The binder covers a largely hydrophobic surface on vertebrate Protein C10, formed by several helices and a proline-rich loop, with a few basic side chains among the nonpolar ones. It is a 63-residue minibinder that lays two helices across this surface. All structures and effects on binding described here come from computer modelling, not from measurement.

Target sequence: MSSLQRTAPASQAVSLPLEQVKEALGEVLNALQSPTGSARLEEARENSGNDLGKVLQLLLPAAVQIQQEVLQNYGFSADGEGVLRFARLVKSYESQDPEIAAMSSKLKSFFLPPLPLPPHAGLSAPSS

Starting binder sequence: NNEKEIEKKYIREMYLKMVKFIIEKINKAKKELKKAKKKDKKKIKKEIKMLIIYLKLFHVLFG

Predicted complex (target, then binder):
């Protein structure tokens, strides 16, 4: 780690090394789970419920916006295309790195409405 | 175990529902674009572009 070098601009060919993808993924998760990010997502989920139209209008834009703000620091365009290209890059490393796979699995949950768990199903099951 | 299998099935089910819904929204938006006034076309094109990105994103994440 003795040299810090900027690689080629990501806008031309987004091909980050595995470690930079892991770092960016960690920063994206941090932003989504931050007090501000999680509050925005929780509000969007509450307002969306399981209404797919509202998920498209509220939840997905919030999740994408939070990510694009982080990803522009890694050379991705500050729009949905940047988030999409990042997702493809993460996918390409998932089979090679269990930590990236775990982080990717966690990221996916932010794009879905809450799981429909009955209250009784969740009371005594955390051990299984 | 059973709870992980239930969650996995739920995620797959929601993915398929979302993909189908997004495709329907894209098709509706394309019809609206054809009959939209000039001032509204830019907004509808932006909506279609956004929906296509979400469709691709879901495919990458869950497909």
């Amino acid at each position: 780690m003795s040299s810090l070098q900027r690689t080629a601009p990501a806008s031309q060919a987004v091909s980050l090394p595995l470690e930079q993808v892991k770092e960016a993924l960690g920063e994206v998760l941090n932003a989504l789970q931050s007090p501000t990010g999680s509050a925005r997502l929780e509000e969007a989920r509450e307002n969306s419920g399981n209404d797919l139209g509202k998920v498209l209008q509220l939840l997905l834009p919030a999740a994408v916006q939070i990510q694009q703000e982080v990803l522009q620091n890694y050379g991705f365009s500050a729009d949905g295309e940047g988030v999409l290209r990042f997702a493809r890059l993460v996918k390409s490393y998932e089979s090679q790195d269990p930590e990236i796979a775990a982080m990717s699995s966690k990221l996916k949950s932010f794009f879905l409405p809450p799981l429909p768990l009955p209250p009784h199903a969740g009371l005594s099951a955390p051990s299984s | 175990n059973n709870e992980k299998e239930i969650e996995k099935k739920y995620i797959r089910e929601m993915y398929l529902k979302m993909v189908k819904f997004i495709i329907e929204k894209i098709n509706k938006a394309k019809k609206e674009l054809k009959k939209a006034k000039k001032k509204d076309k830019k907004k509808i094109k932006k909506e279609i572009k956004m929906l296509i990105i979400y469709l691709k994103l879901f495919h990458v994440l869950f497909g």

The first mutant changes binder phenylalanine 62 to isoleucine, and predicted affinity decreases. Near the end of the second helix, Phe62 rests against target Lys108, Phe111 and Leu112. Isoleucine no longer reaches Phe111, and neighbouring binder Leu61 trades its packing on target Lys108 for Ala87. The aromatic ring probably fills this site better, and Phe62 stays.

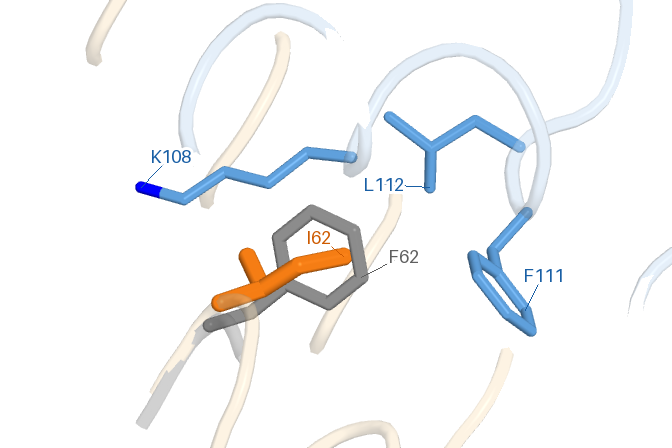
Phenylalanine 62 to isoleucine, with the old side chain gray, the new one orange, and target Lys108, Phe111 and Leu112 blue. Throughout, dashed lines are the polar contacts of just the one model drawn; the description keeps to bonds found in a majority of the models.

Lysine 45 to arginine comes together with phenylalanine 58 to tyrosine, and the modelled interface improves. Both lie in the second helix, where position 45 has no lasting target contact with either residue. Tyr58 keeps the ring against target Leu60 and adds a hydrogen bond to the backbone of target Phe111. That bond is a plausible explanation, although the edits are not tested separately. Both are carried forward.

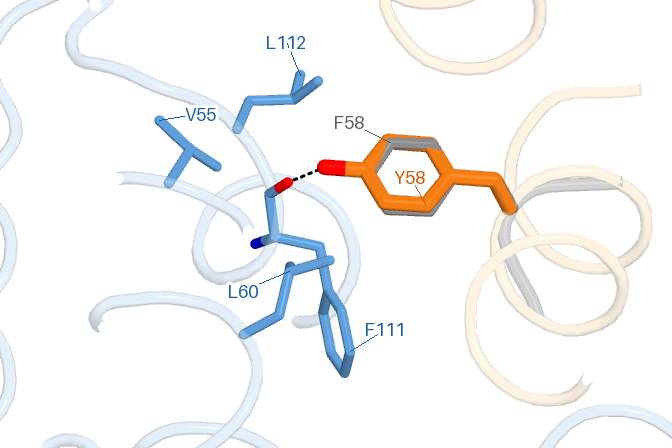
Phenylalanine 58 to tyrosine, beside target Val55, Leu60, Phe111 and Leu112.

Changing lysine 25 to glycine and leucine 61 to isoleucine is predicted to impair binding. In the first helix, glycine gives up the packing of Lys25 on target Leu56. Ile61 still touches target Lys108 and Phe111 but loses the backbone hydrogen bond to Lys108, and the first helix loses contacts with target Leu115 and Pro116. Both new residues suit a helix less well than those they replace, so either could contribute.

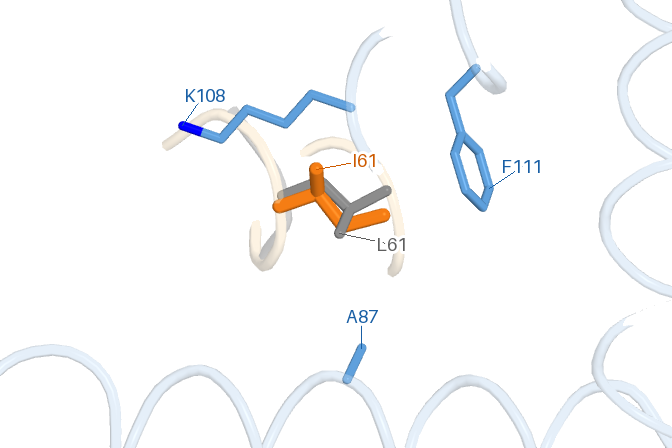
Leucine 61 to isoleucine, beside target Ala87, Lys108 and Phe111.

With leucine 57 to glutamine and tyrosine 58 to phenylalanine, predicted affinity decreases sharply. Binder Leu57 sits among target Val83, Leu84 and Phe111, whereas glutamine retains only Leu84. Phe58 touches target Phe111 but cannot hydrogen-bond to its backbone, and binder Tyr54 and Phe62 also lose some packing. A polar amide in a greasy site probably adds to the cost of removing the hydroxyl.

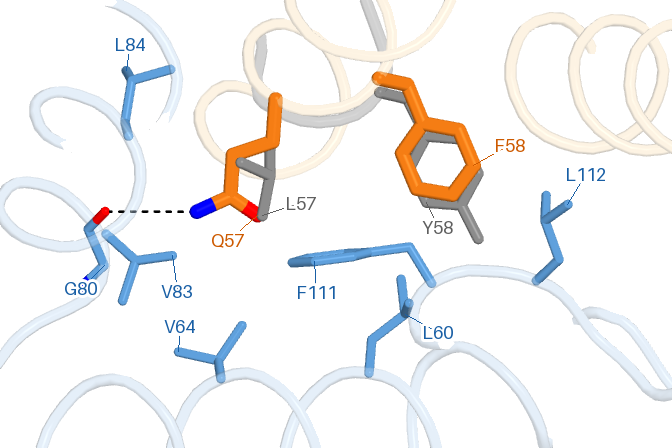
Leucine 57 to glutamine and tyrosine 58 to phenylalanine, among target Leu60, Val83, Leu84 and Phe111.

The edit of leucine 61 to tyrosine is computed to be favorable. Tyr61 preserves leucine's packing on target Lys108 and Phe111 and its backbone hydrogen bond to Lys108. It also reaches target Ala87 and forms a hydrogen bond with target Gln67, while binder Tyr54 gains contact with target Leu56. A ring with a polar tip seems well matched to this mixed site. This mutant becomes the best design so far, carrying Arg45, Tyr58 and Tyr61.

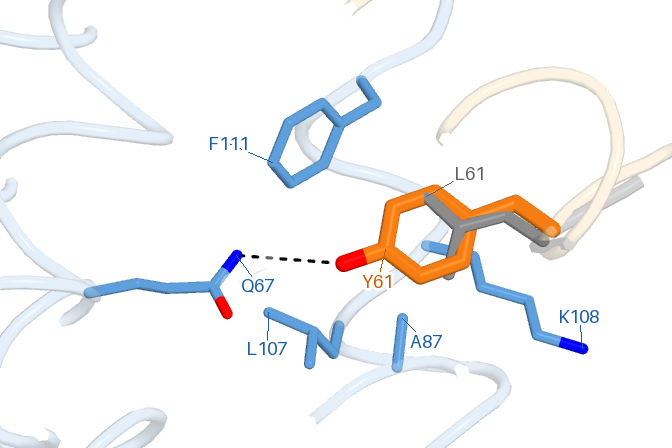
Leucine 61 to tyrosine, beside target Gln67, Ala87, Lys108 and Phe111.

For glutamate 5 to glycine with tyrosine 15 to arginine, the predicted effect is negative. Neither first-helix position has a persistent target contact before or after, and the only loss is between binder Tyr54 and target Leu56. The contacts explain little here, though glycine may make the helix less stable.

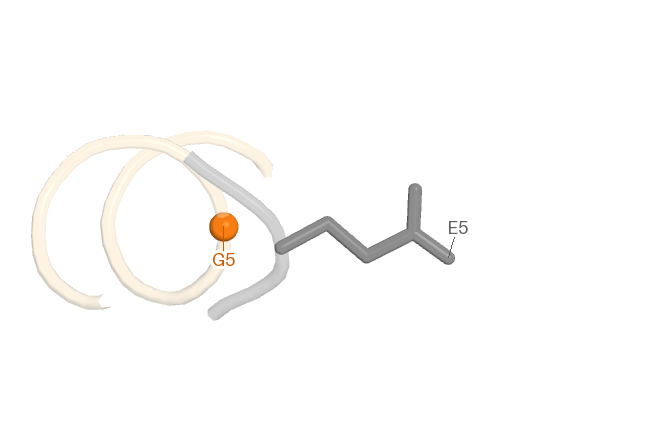
Glutamate 5 to glycine, with no target residue near enough to draw.

Combining phenylalanine 21 to valine with lysine 56 to glutamate leaves predicted affinity about the same. On the first helix, Val21 keeps target Leu52 but lets go of Gly53 and Leu56, the latter now touched by binder Leu51. On the second, Glu56 still lies against target Leu84 and adds a salt bridge to target Arg88. The effects could cancel or could both be small. Neither edit is kept.

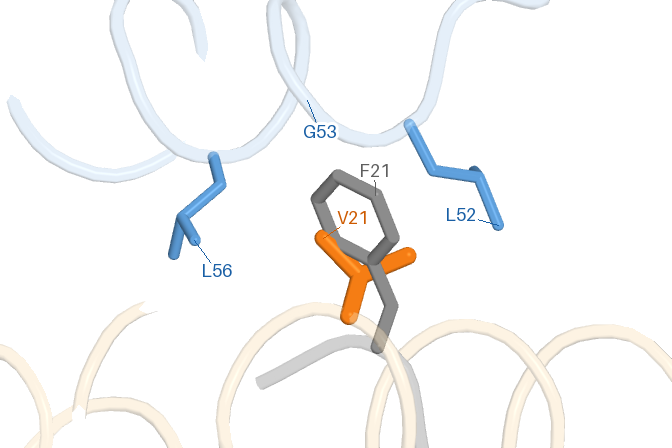
Phenylalanine 21 to valine, beside target Leu52, Gly53 and Leu56.

When the edit is tyrosine 61 to proline, the modelled interface deteriorates severely. The hydrogen bonds to target Gln67 and Lys108 disappear, along with packing on Ala87 and Phe111, and binder Leu57 also parts from Phe111. New contacts, including a backbone hydrogen bond to target Lys91, do not compensate. Proline lacks both tyrosine's reach and a backbone amide hydrogen, so it probably empties the site and distorts the helix end.

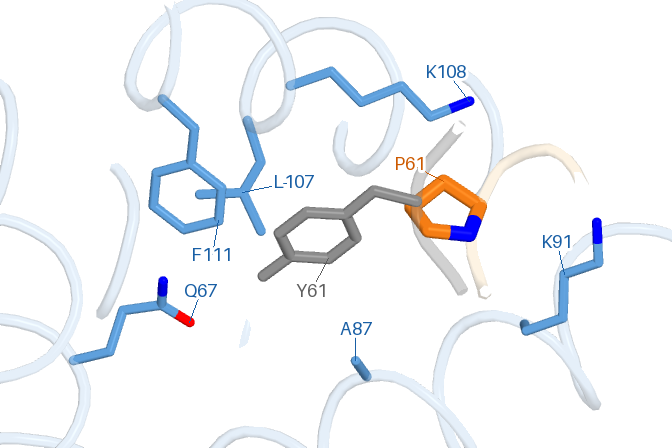
Tyrosine 61 to proline, among target Gln67, Ala87, Lys91, Lys108 and Phe111.

Tyrosine 54 to arginine, paired with phenylalanine 62 to isoleucine, is computed to be strongly unfavorable. From the second helix, Tyr54 spans target Leu56, Leu60, Pro61 and Val64. Arginine hydrogen-bonds to the Leu56 backbone but packs only against Leu60 and Pro61. Ile62 again misses target Phe111, and binder Tyr58 loses target Leu60. Since Ile62 alone is unfavorable in the starting design, a charge on this nonpolar patch may compound that loss.

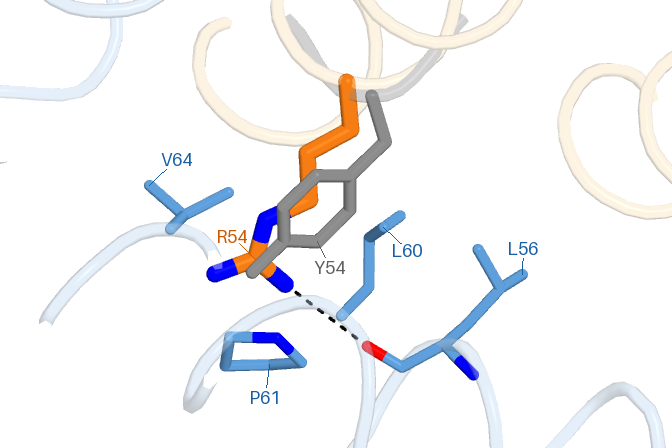
Tyrosine 54 to arginine, beside target Leu56, Leu60, Pro61 and Val64.

A mutant with phenylalanine 21 to tryptophan and leucine 57 to phenylalanine shows a large decrease in predicted affinity. Trp21 touches the same target residues as Phe21. Phe57 keeps target Val83 and Phe111 but exchanges Leu84 for Ala87, and binder Tyr54 loses target Leu56. A ring may be too bulky for the site around position 57, although a cost from tryptophan cannot be excluded.

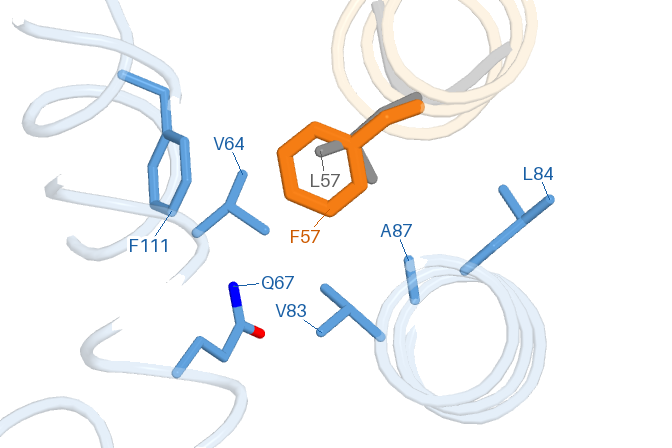
Leucine 57 to phenylalanine, among target Val83, Leu84, Ala87 and Phe111.

Together, phenylalanine 21 to valine and tyrosine 54 to leucine have a roughly neutral predicted effect. Val21 contacts only target Leu52, while Leu54 holds target Leu56 and Leu60 but gives up Pro61 and Val64. A smaller hydrophobic residue at position 54 apparently covers enough of the patch. The best design so far stays as it is.

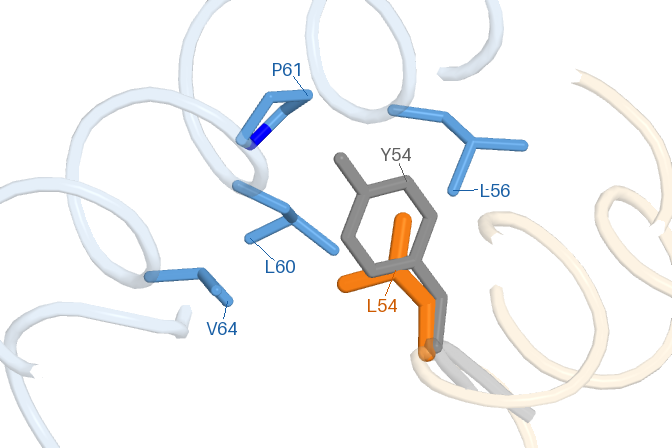
Tyrosine 54 to leucine, beside target Leu56, Leu60, Pro61 and Val64.

Editing lysine 37 to serine makes no appreciable difference to predicted binding. This position lies in a binder loop, and neither residue engages the target, which likely explains the tolerance. Lys37 is retained.

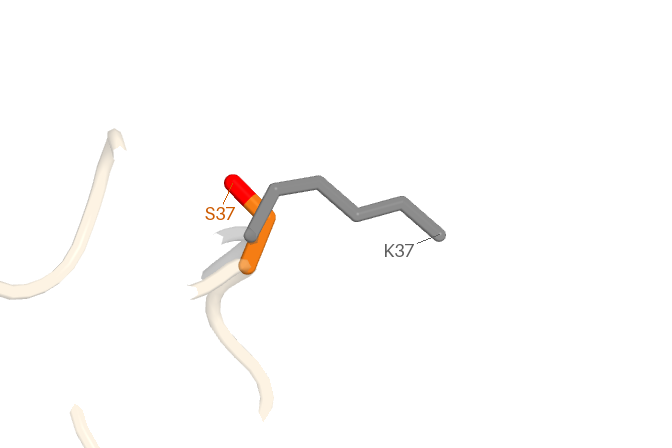
Lysine 37 to serine, with no target residue close enough to show.

On its own, phenylalanine 21 to valine is computed to be about neutral. Contacts with target Gly53 and Leu56 go, and binder Met18 also leaves Leu56, but binder Leu51 comes into contact with it. That repacking may be why the ring is dispensable. The edit is not adopted.

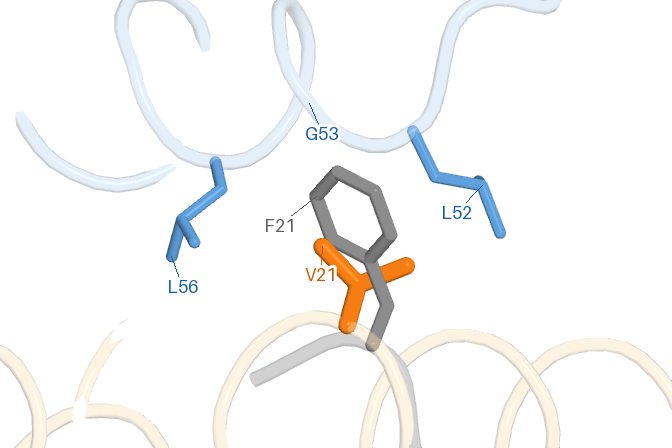
Phenylalanine 21 to valine, facing target Leu52, Gly53 and Leu56.

With lysine 56 to glutamate as the only edit, predicted affinity holds about level. Both side chains lie against target Leu84, and glutamate adds the salt bridge to target Arg88. Such pairs often gain little because water competes for the charges, which may apply here. The earlier pairing with Val21 thus looks like two neutral edits, and binder Lys56 stays.

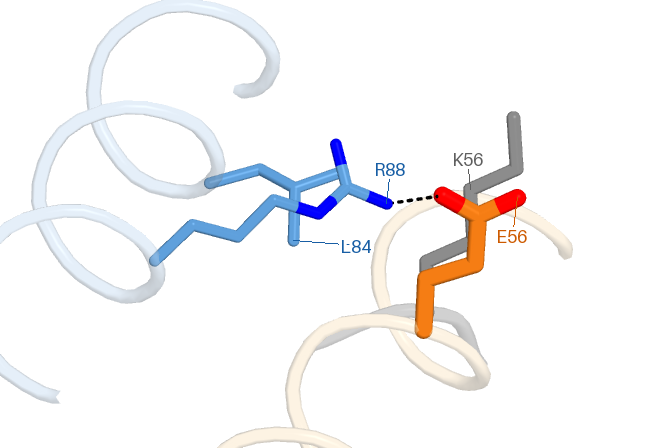
Lysine 56 to glutamate, beside target Leu84 and Arg88.

After phenylalanine 21 to tyrosine and tyrosine 61 to arginine, the modelled interface deteriorates. Tyr21 keeps the contacts of Phe21. Arg61 retains the hydrogen bonds to target Gln67 and Lys108 and still touches Ala87 and Phe111, while its packing shifts from Lys108 to Leu107. Such similar contacts do not clearly explain the result. A flexible, positive side chain may fit poorly near the target's lysines, but Tyr21 could also contribute.

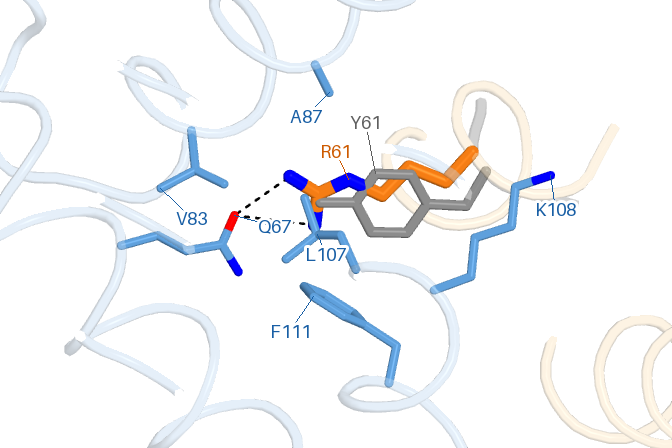
Tyrosine 61 to arginine, among target Gln67, Ala87, Leu107, Lys108 and Phe111.

Lysine 28 to methionine is predicted to leave binding essentially unchanged. Neither side chain at this first-helix position makes a lasting target contact, so the added hydrophobicity presumably has nothing on the target to cover. The edit is dropped.

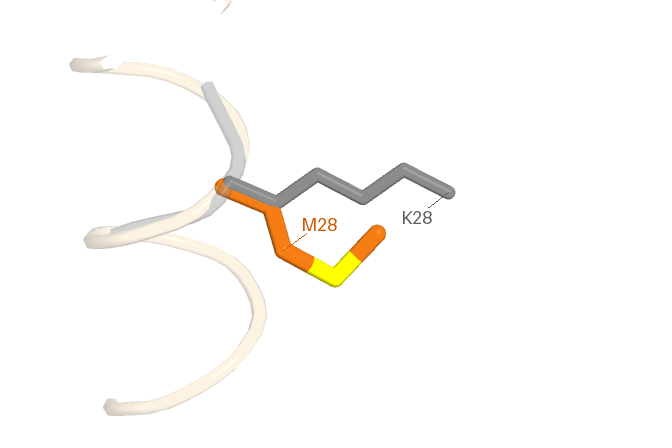
Lysine 28 to methionine, with no target residue within drawing range.

For isoleucine 22 to valine with leucine 51 to phenylalanine, the predicted effect is negligible. The positions approach target Leu56 from different helices. Val22 maintains its contact, and Phe51 settles against a residue that Leu51 only grazes. Several binder side chains already cover target Leu56, so more packing may add little. Neither edit carries forward.

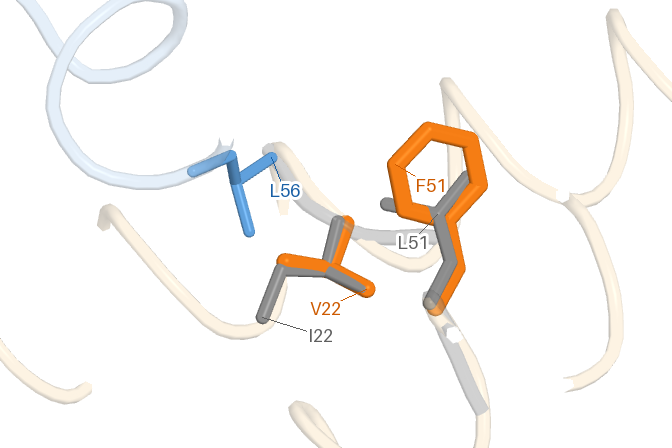
Isoleucine 22 to valine and leucine 51 to phenylalanine, around target Leu56.

Changing glutamate 7 to aspartate and tyrosine 10 to alanine leaves predicted affinity much as it was. Early in the first helix, Glu7 has no stable contact, and Asp7 just brushes target Pro118. Ala10 loses tyrosine's packing on target Pro116 and Leu117 and only skims Leu115. This stretch of the target loop seems to contribute little, and the best design so far is unchanged.

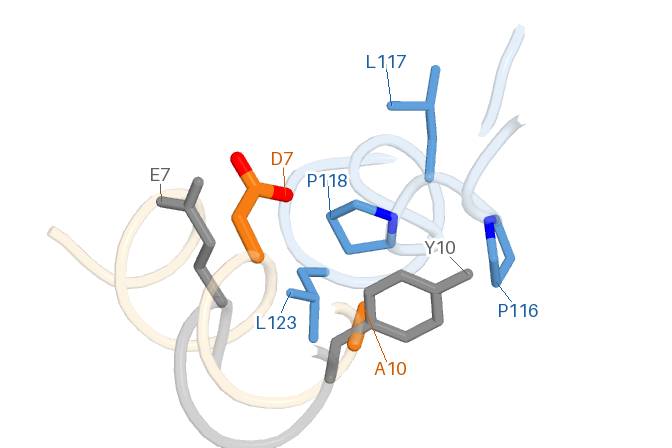
Glutamate 7 to aspartate and tyrosine 10 to alanine, near target Pro116, Leu117, Pro118 and Leu123.

The edit of glutamate 7 to lysine is computed to have little effect. Lysine makes a glancing contact with target Leu115, where glutamate has no regular partner. The charge at this position appears unimportant, and Glu7 remains.

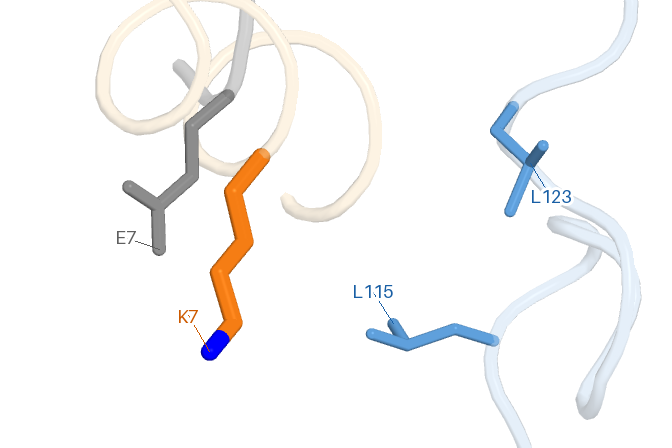
Glutamate 7 to lysine, near target Leu115 and Leu123.

The best design overall carries lysine 45 to arginine, phenylalanine 58 to tyrosine and leucine 61 to tyrosine. Its predicted affinity is higher than that of the starting design, and its interface is modelled with confidence.

Final binder sequence: NNEKEIEKKYIREMYLKMVKFIIEKINKAKKELKKAKKKDKKKIRKEIKMLIIYLKLYHVYFG

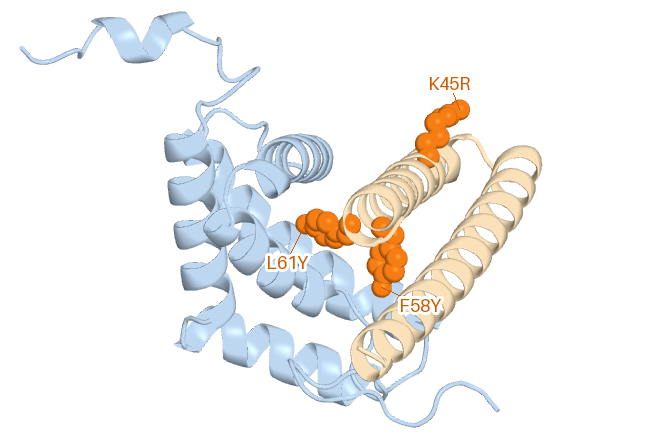
The whole final complex, with the target pale blue, the binder pale orange and the side chains that differ from the start as orange spheres.

The predictions favor a binder anchored by the end of its second helix, where positions 57, 58, 61 and 62 gather around target Phe111. They prefer leucine at 57, phenylalanine at 62 and tyrosine at 61, which combines ring packing with a hydrogen bond to target Gln67. Tyrosine at 58 appears to offer a similar combination, though its predicted gain comes jointly with Arg45. Position 54 seems to need a hydrophobic side chain, with tyrosine or leucine both acceptable.

The first helix covers target Leu52 and Leu56 and tolerates valine at binder positions 21 or 22. Changing the charge at binder positions 7, 28, 37 or 56 brings no predicted gain, even when a salt bridge forms. The predictions disfavor isoleucine at 62 and, strongly, proline at 61. On the less certain evidence of paired edits, they also argue against glutamine or phenylalanine at 57, arginine at 54, arginine or isoleucine at 61, and glycine in the first helix.